# Mutating a minibinder against a DUF1636 protein

The target is a DUF1636 domain-containing protein from Rhodobacterales, though the sequence used may be only one domain of it.

Target sequence: MSPAVVLHLCSTCDPSGFSGARDGLQAALSSAGIDAAVVAQPCMNACAAPVSLALQGAGRATYFFGGIDPEADLADIVATVKCYLASPEGWIEDATACGRLRHCLKGRIPALPRG

Its site comprises strand residues Y63 to F65 and K106 to I109, a short helix from L101 to C104, and loops bearing E89, W91, I92, E93, A95, L105 and P110 to P113.

The binder is a helical minibinder of 94 residues, which at the outset cannot be placed on the target with confidence.

Starting sequence: DKIKRLYYELIQAFMAFLASLFNPSYFKLPKKQLLKVLNKLLKSDDDDEELRNAVQKFIDLLNKFEFTDDSDDRWDFQNELLKIYKKIREIMER

Backbone model:
Amino acid sequence: MSPAVVLHLCSTCDPSGFSGARDGLQAALSSAGIDAAVVAQPCMNACAAPVSLALQGAGRATYFFGGIDPEADLADIVATVKCYLASPEGWIEDATACGRLRHCLKGRIPALPRG
Amino acid sequence: DKIKRLYYELIQAFMAFLASLFNPSYFKLPKKQLLKVLNKLLKSDDDDEELRNAVQKFIDLLNKFEFTDDSDDRWDFQNELLKIYKKIREIMER
């Protein structure tokens, strides 16, 4: 069964801290009752934004964030995922609840048009 | 068939433009391509004032936009873009 959302956490931006960050984020999402998986994403380019995070879900927009501190931003990441899942096609119109992640957005791609 | 082709051009150009916001070095070319498609739409529709107005608003918004690192502007700009794109799509699907 595919999760409702996949969080792609950069595994090369901070290799020594990755496992702790991944596990902490997965636990927080699970405690919030969110059907999510946090997976390693080897960063193609870590030079501009230390920790990259992407959100992806079937039928939903794809989000790319940079400058994430997975431990300090834990609550804001969970809040952002909640907004993402609650928003039609994953398109968050009011990012106030996203906290610091509002300032970390690098880009997003709308869900593909349904054919 | 002309309108269908233009609709596909709009989808492709809009998606390319949104993707270009990830990489500022690519921003200008997809913006130019999207403006080209919007100008074609503006010229092709003499009778539909609603479509003409929506297309003109899209052009005006793109011309005001300068790439920036301020992510608050990025959220609001992208919300406006998607809203007006969806309005154009609705009109063209009538």
């Amino acid at each position: 069964m595919s999760p409702a959302v996949v969080l792609h956490l950069c595994s090369t931006c901070d290799p020594s801290g990755f496992s702790g960050a991944r596990d902490g984020l997965q636990a927080a999402l699970s405690s919030a009752g969110i059907d999510a998986a946090v997976v390693a994403q080897p960063c193609m380019n870590a030079c501009a934004a230390p920790v990259s995070l992407a959100l992806q879900g079937a039928g939903r927009a794809t989000y790319f964030f940079g400058g994430i501190d997975p431990e300090a931003d834990l609550a804001d990441i969970v809040a952002t995922v909640k907004c993402y899942l609650a928003s039609p096609e994953g398109w968050i119109e009011d990012a106030t609840a996203c906290g610091r992640l509002r300032h970390c957005l690098k880009g997003r791609i709308p869900a593909l048009p349904r054919g | 068939d002309k309108i269908k082709r233009l609709y596909y051009e709009l989808i492709q150009a809009f998606m390319a433009f949104l993707a270009s916001l990830f990489n500022p070095s690519y921003f200008k070319l997809p913006k130019k391509q999207l403006l080209k498609v919007l100008n074609k739409l503006l010229k092709s529709d003499d009778d539909d004032e609603e479509l003409r107005n929506a297309v003109q608003k899209f052009i005006d918004l793109l011309n005001k936009f300068e790439f920036t690192d301020d992510s608050d502007d990025r959220w609001d700009f992208q919300n406006e873009l998607l809203k007006i794109y969806k309005k154009i799509r609705e009109i063209m699907e009538r």

All structures and outcomes here are computed, and none has been tested by experiment. Each step mutates the incumbent, the best design so far, and is judged against it.

## Step 1: L82Y

With L82Y introduced, the binder's predicted affinity rises sharply. The complex now takes a defined shape, in which Y82, on helix 4, lies against the target's W91 and P110 and hydrogen-bonds to its E89. Tyrosine probably suits this spot because it offers a flat face to the two rings and a hydroxyl to the carboxylate, neither of which leucine can do. This design becomes the incumbent.

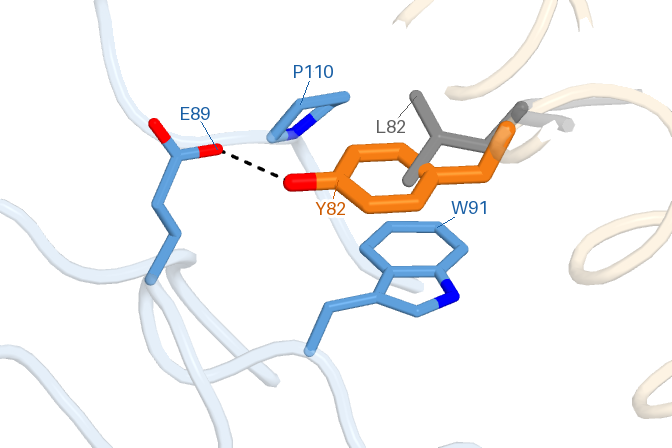
L82Y beside the target's E89, W91 and P110, with the old side chain gray, the new one orange and target residues blue. Here and below, any dashes link polar atoms that lie close in one sampled model; the text goes by what most predictions agree on, which may be fewer bonds.

## Step 2: Y82R and Y85R

Once Y82R and Y85R are introduced, the binder is predicted to be far weaker, and its placement becomes uncertain. Both sit on helix 4, but Y85 only grazes the target's P113, so the loss of Y82 is the likelier cause. Arginine could in principle pair with the target's E89, but it offers no aromatic ring. Both mutations are dropped.

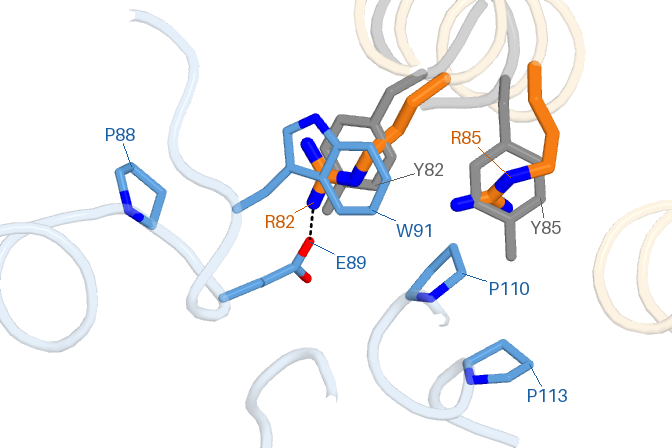
Y82R and Y85R near the target's E89, W91, P110 and P113.

## Step 3: Y7W, I11L, M15K and N79H

Swap in Y7W, I11L, M15K and N79H and the modelled binding ends up much weaker, with no reliable pose. On helix 1, Y7 and I11 meet the target's P113, while M15 covers its I109, P110 and L112, a greasy patch that seems ill suited to lysine. On helix 4, N79 hydrogen-bonds to the target's W91, R108 and E93 backbone, an arrangement histidine may not reproduce. The blame cannot be divided, and the incumbent stays.

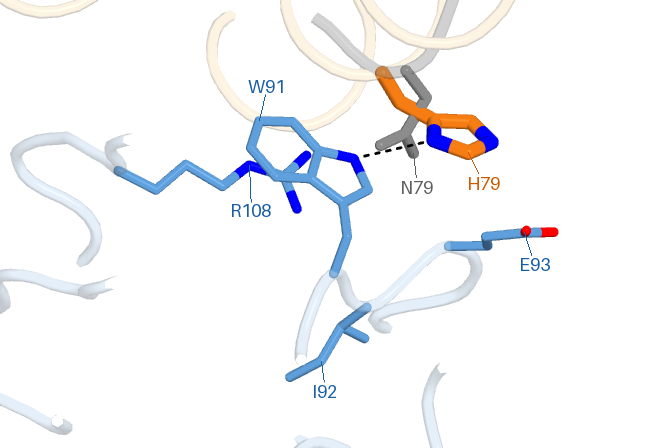
N79H among the target's W91, I92, E93 and R108.

## Step 4: I11N, F22L, K28E and E49K

With I11N, F22L, K28E and E49K, the binder is expected to grip the target worse. The charge reversals, on helices 2 and 3, make no lasting contact. L22 keeps the contacts of F22 with the target's F64, K106 and G107, and N11 still meets its P113. However, binder F14 loses target P110, and binder M15 loses target I109 and L112. A polar residue at 11 may loosen this face of helix 1. The set is discarded.

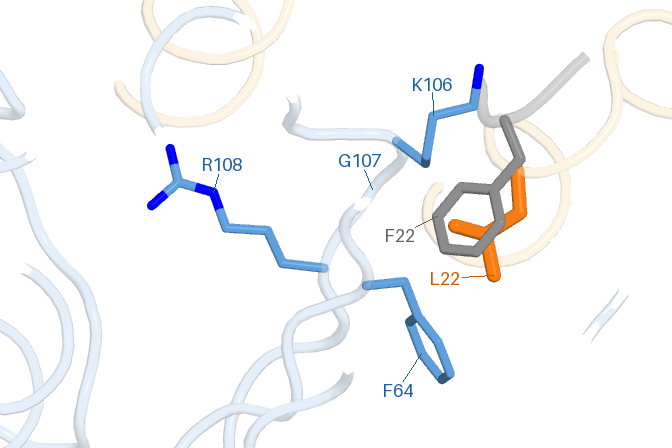
F22L beside the target's F64, K106 and G107.

## Step 5: Y7R, M15I, D72N and R89E

With Y7R, M15I, D72N and R89E introduced, computed affinity falls. The shorter, branched I15 only brushes the target's I109, P110 and L112. N72 trades a salt bridge with the target's R102 for hydrogen bonds to R102 and H103. R89E removes the bridge to the target's own E89 and puts a like charge in its place, while position 7 remains marginal. Poorer packing and repulsion could both contribute. Nothing is kept.

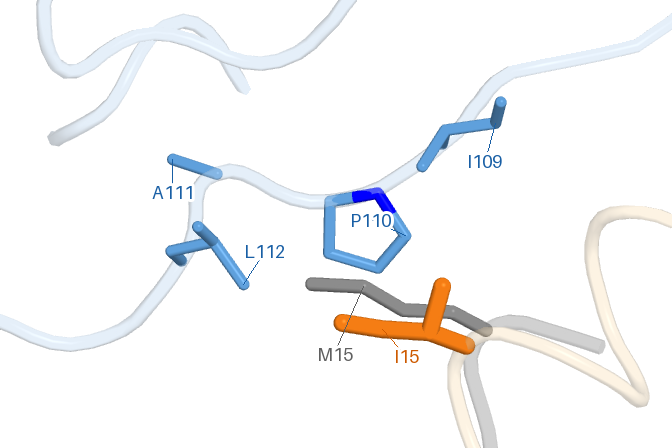
M15I beside the target's I109, P110 and L112.

## Step 6: R89Q

Once R89Q is introduced, the binder is predicted to be neither tighter nor weaker. Glutamine at this helix 4 position gives up the salt bridge to the target's E89 and most of the contact with its P113. The bridge therefore looks dispensable, perhaps because water competes for both charges, and its loss alone is unlikely to explain step 5. The incumbent retains R89.

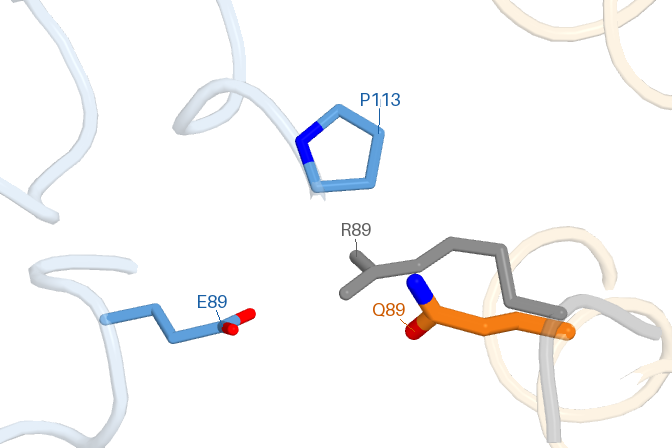
R89Q near the target's E89 and P113.

## Step 7: I11V, D72F, Y82R and Y85M

Swap in I11V, D72F, Y82R and Y85M and predicted binding ends up far weaker, with no dependable pose. The mutations alter both residues 11 and 85 beside the target's P113, remove the charge that pairs with its R102, and take the tyrosine away from its W91 and P110. Y82R is shared with step 2, which makes it the main suspect, though it is not isolated. The incumbent stands.

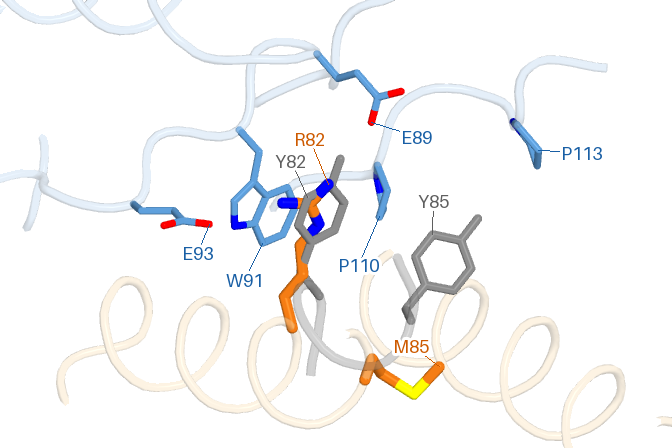
Y82R and Y85M near the target's E89, W91, P110 and P113.

## Step 8: Y8R and I84V

With Y8R and I84V, the modelled grip on the target is about the same. Neither position 8 on helix 1 nor position 84 on helix 4 touches the target consistently, before or after, which probably explains the tolerance. Neither mutation is carried forward.

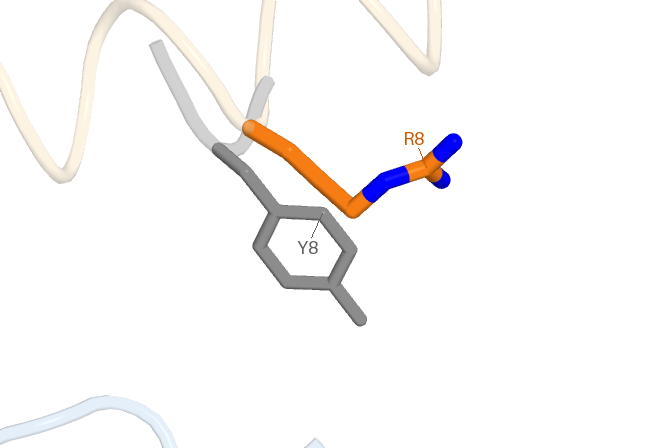
Y8R, with no target residue close enough to be drawn.

## Step 9: F14L, M15E, D72F and Y82R

With F14L, M15E, D72F and Y82R introduced, predicted affinity falls steeply and the pose is no longer trustworthy. Binder F14, M15 and Y82 all lie against the target's P110, so this set removes aromatic rings from around that proline and brings a charge to it. D72F also removes the bridge to the target's R102. Stripping the cover from P110 is a plausible cause. The set is rejected.

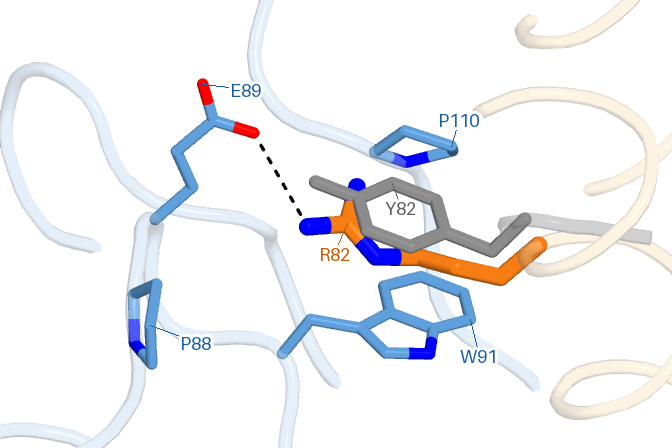
Y82R beside the target's E89, W91 and P110.

## Step 10: L21F and R74K

Once L21F and R74K are introduced, computed binding is neither tighter nor weaker. Position 21 on helix 1 just skims the target's K106 either way. On helix 4, K74 replaces a glancing contact with hydrogen bonds to the backbone of the target's L105 and K106. Binder S71 also gains a bond to that L105 backbone, while binder R89 loses its salt bridge. Extra hydrogen bonds bring no evident net gain, and the incumbent is unchanged.

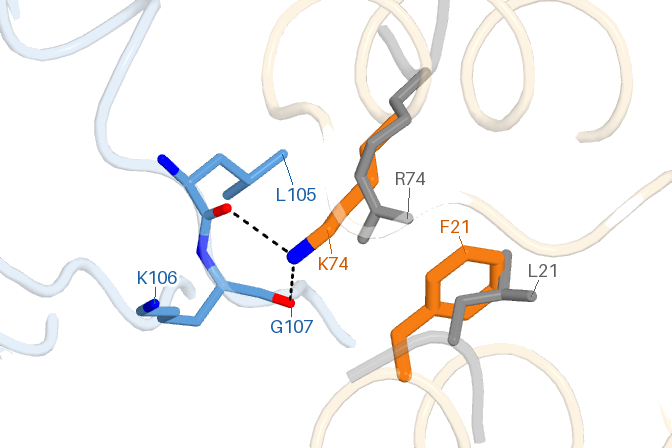
R74K and L21F near the target's L105, K106 and G107.

## Step 11: L18M, F22L, S71A and D72L

Swap in L18M, F22L, S71A and D72L and the design ends up a stronger binder in the prediction. On helix 1, M18 keeps the target's P110 but leaves its W91, and L22 preserves the contacts with its F64, K106 and G107. On helix 4, A71 gives up a hydrogen bond to the target's R102 backbone but stays against its H103. L72 exchanges the salt bridge for packing against both residues, and binder R89 loses its bridge too.

Nonpolar contact with R102 and H103 may be worth more than polar bonds that cost the shedding of water, but no mutation can be credited alone. All four enter the incumbent.

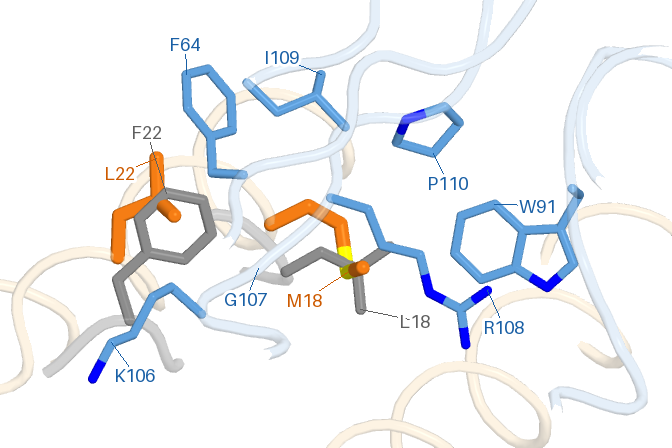
F22L and L18M near the target's F64, W91, K106, G107 and P110.

## Step 12: M15V, L22Y, Q78V and N79I

With M15V, L22Y, Q78V and N79I, the predicted grip is much worse. V15 loses the target's P110 and L112 and only grazes its I109. On helix 4, V78 and I79 keep some packing but forfeit the hydrogen bonds to the target's R108, W91 and E93 backbone. Y22 gains a bond to the target's M44 backbone, and binder M18 reaches its W91 and R108, without making up the deficit. Nonpolar replacements seem a poor fit where polar partners are left unsatisfied. The incumbent holds.

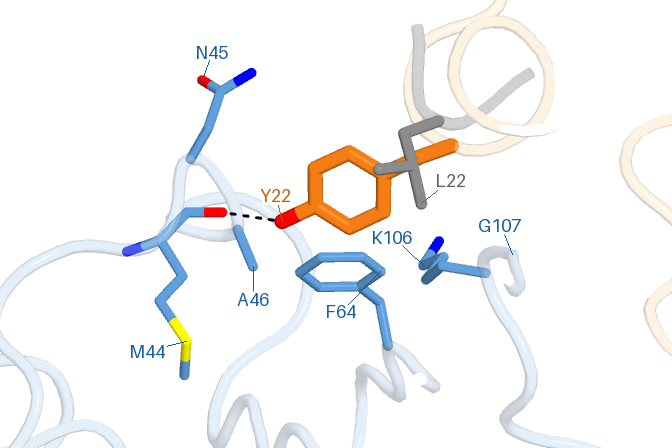
L22Y near the target's M44, F64, K106 and G107.

## Step 13: A71Y

With A71Y introduced, modelled affinity drops a long way. Tyrosine still meets the target's H103, but the whole pose shifts. Binder I11 leaves target P113 and binder M15 leaves target P110 and L112, while binder L10 finds target G107 and I109, and binder F14 finds target W91. The ring probably needs more room than position 71 offers, displacing helix 1 as the binder adjusts. A71 stays.

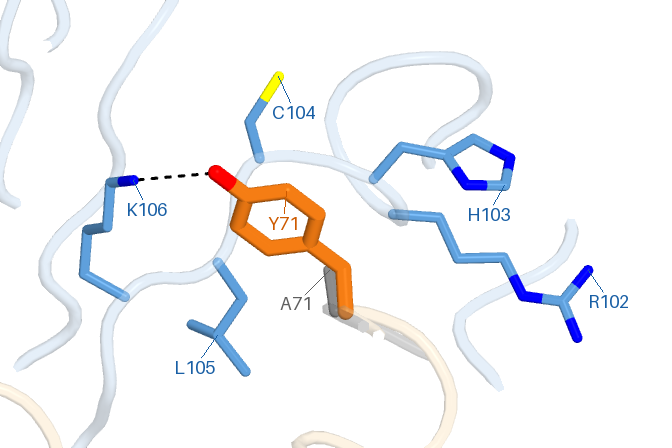
A71Y beside the target's R102, H103 and C104.

## Step 14: Y7L

Once Y7L is introduced, the binder is expected to be neither tighter nor weaker. A faint contact between helix 1 and the target's P113 disappears, suggesting that it contributes little. Elsewhere, binder R74 comes close to the like-charged K106 of the target. The mutation is not adopted.

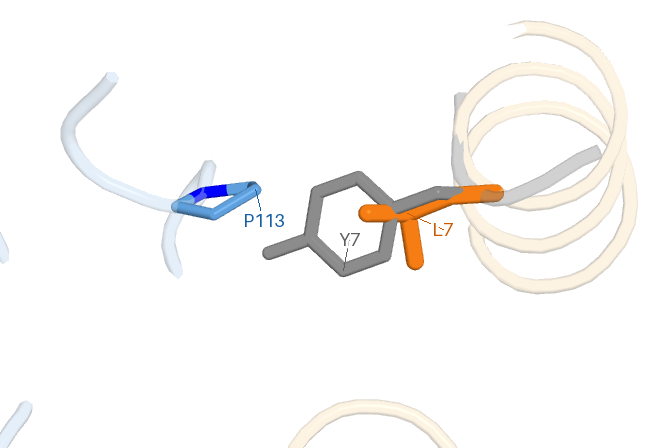
Y7L near the target's P113.

## Step 15: A71S and R74K

Swap in A71S and R74K and computed binding ends up far weaker, with the binder's position unresolved. In the incumbent, A71 rests against the target's H103 and R74 hydrogen-bonds to its L105 backbone. These contacts do not explain so large a loss, since S71 and K74 are tolerated together in step 10. Their effect apparently depends on the other mutations adopted in step 11. Both are dropped.

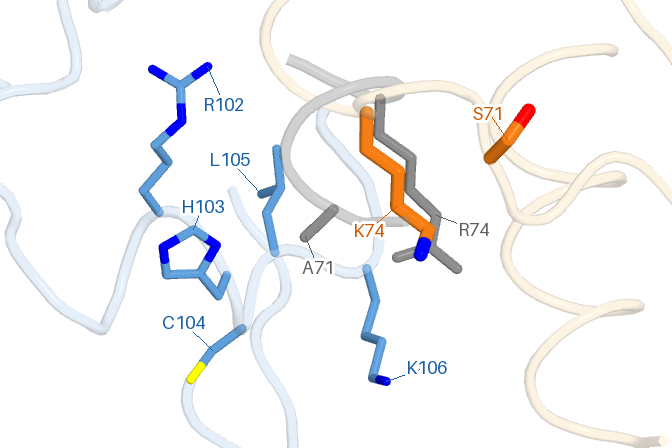
R74K and A71S near the target's R102, H103, L105 and K106.

## Step 16: A19P and Y82F

With A19P and Y82F, the binder's predicted grip is far worse. F82 still lies against the target's W91 and P110 but cannot hydrogen-bond to its E89. P19 keeps alanine's contact with the target's I109, yet proline lacks the backbone NH that a helix needs and may distort helix 1. Either could be responsible, so the value of the hydroxyl remains unsettled. The incumbent stays.

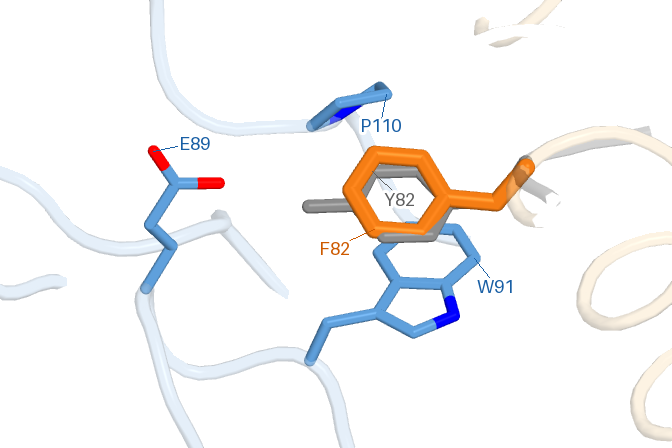
Y82F beside the target's E89, W91 and P110.

## Step 17: R74I and Y85W

With R74I and Y85W introduced, predicted affinity rises. I74 gives up the hydrogen bond to the target's L105 backbone and only lightly touches that residue. W85 just reaches the target's P113, where Y85 in the incumbent has no consistent contact. Binder K86 switches its salt bridge from target E89 to E93, and binder R89 pairs with target E89 again. Removing a positive charge near the target's K106 may help, as may the rearranged bridges, but the two mutations are not separated. Both join the incumbent.

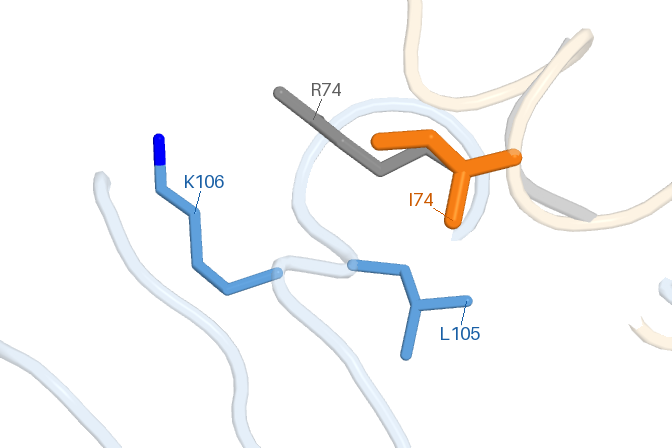
R74I beside the target's L105 and K106.

## Step 18: F14H, A71K, Q78P and Y82R

Once F14H, A71K, Q78P and Y82R are introduced, the binder is modelled as far weaker and has no credible pose. H14 makes a contact with the target's P110 more polar, and K71 brings bulk and charge beside its H103. P78 removes the hydrogen bond to its R108 and puts a proline within helix 4, while R82 again takes the ring away from its W91. Any of these could do damage, and none is kept.

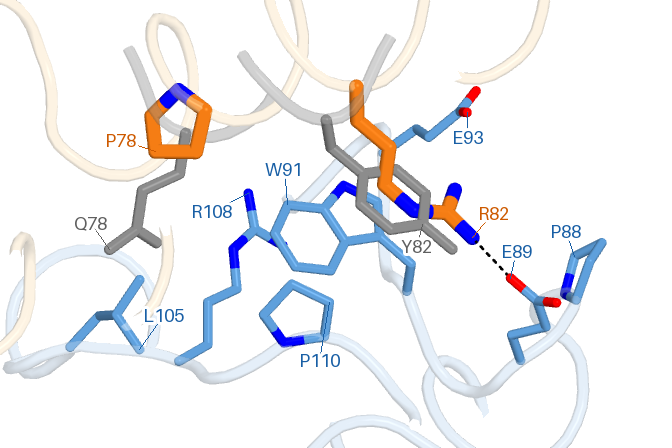
Y82R and Q78P near the target's E89, W91, R108 and P110.

## The resulting design

The best design overall comes from step 17 and carries L18M, F22L, S71A, D72L, R74I, L82Y and Y85W. It is predicted to bind far better than the start, through a confidently modelled interface.

Final sequence: DKIKRLYYELIQAFMAFMASLLNPSYFKLPKKQLLKVLNKLLKSDDDDEELRNAVQKFIDLLNKFEFTDDALDIWDFQNELYKIWKKIREIMER

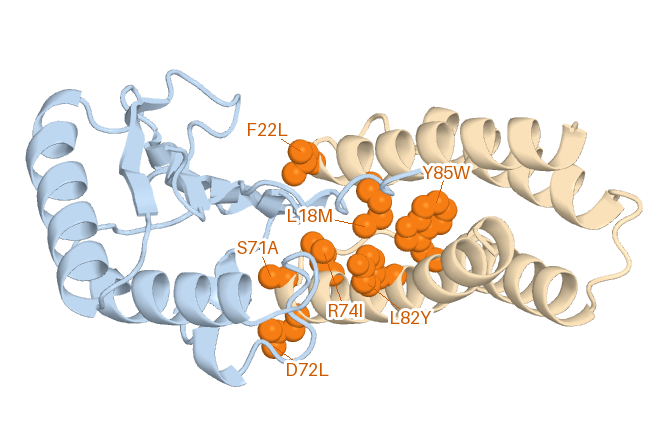
The whole final complex, with the target pale blue, the binder pale orange and side chains that differ from the start as orange spheres.

## What this target wants

On binder helix 4, the predictions favor tyrosine at 82, against the target's W91, P110 and E89, the only gain traced to a single mutation. Binder W75 lies among the target's Y63, I92, A95, R102, L105 and R108 and looks central, although it is never varied. The amides of binder Q78 and N79 appear suited to the target's W91, R108 and E93 backbone. Toward its R102 to K106 stretch, the favored binder has a small alanine at 71 and nonpolar residues at 72 and 74. Binder K86 and R89 pair with the target's glutamates, though the R89 bridge seems optional.

On helix 1, the predictions favor a nonpolar face. Binder I11, F14, M15, M18 and A19 cover the target's I109 to P113 stretch, and binder L22 meets its F64, K106 and G107. Binder positions 7, 8 and 84 appear tolerant.

The clearest thing to avoid is a bulky ring at binder position 71. With less certainty, because these changes always come with others, the predictions also disfavor arginine at 82, charged or shorter residues at 15, loss of the amides at 78 and 79, and proline within either contacting helix.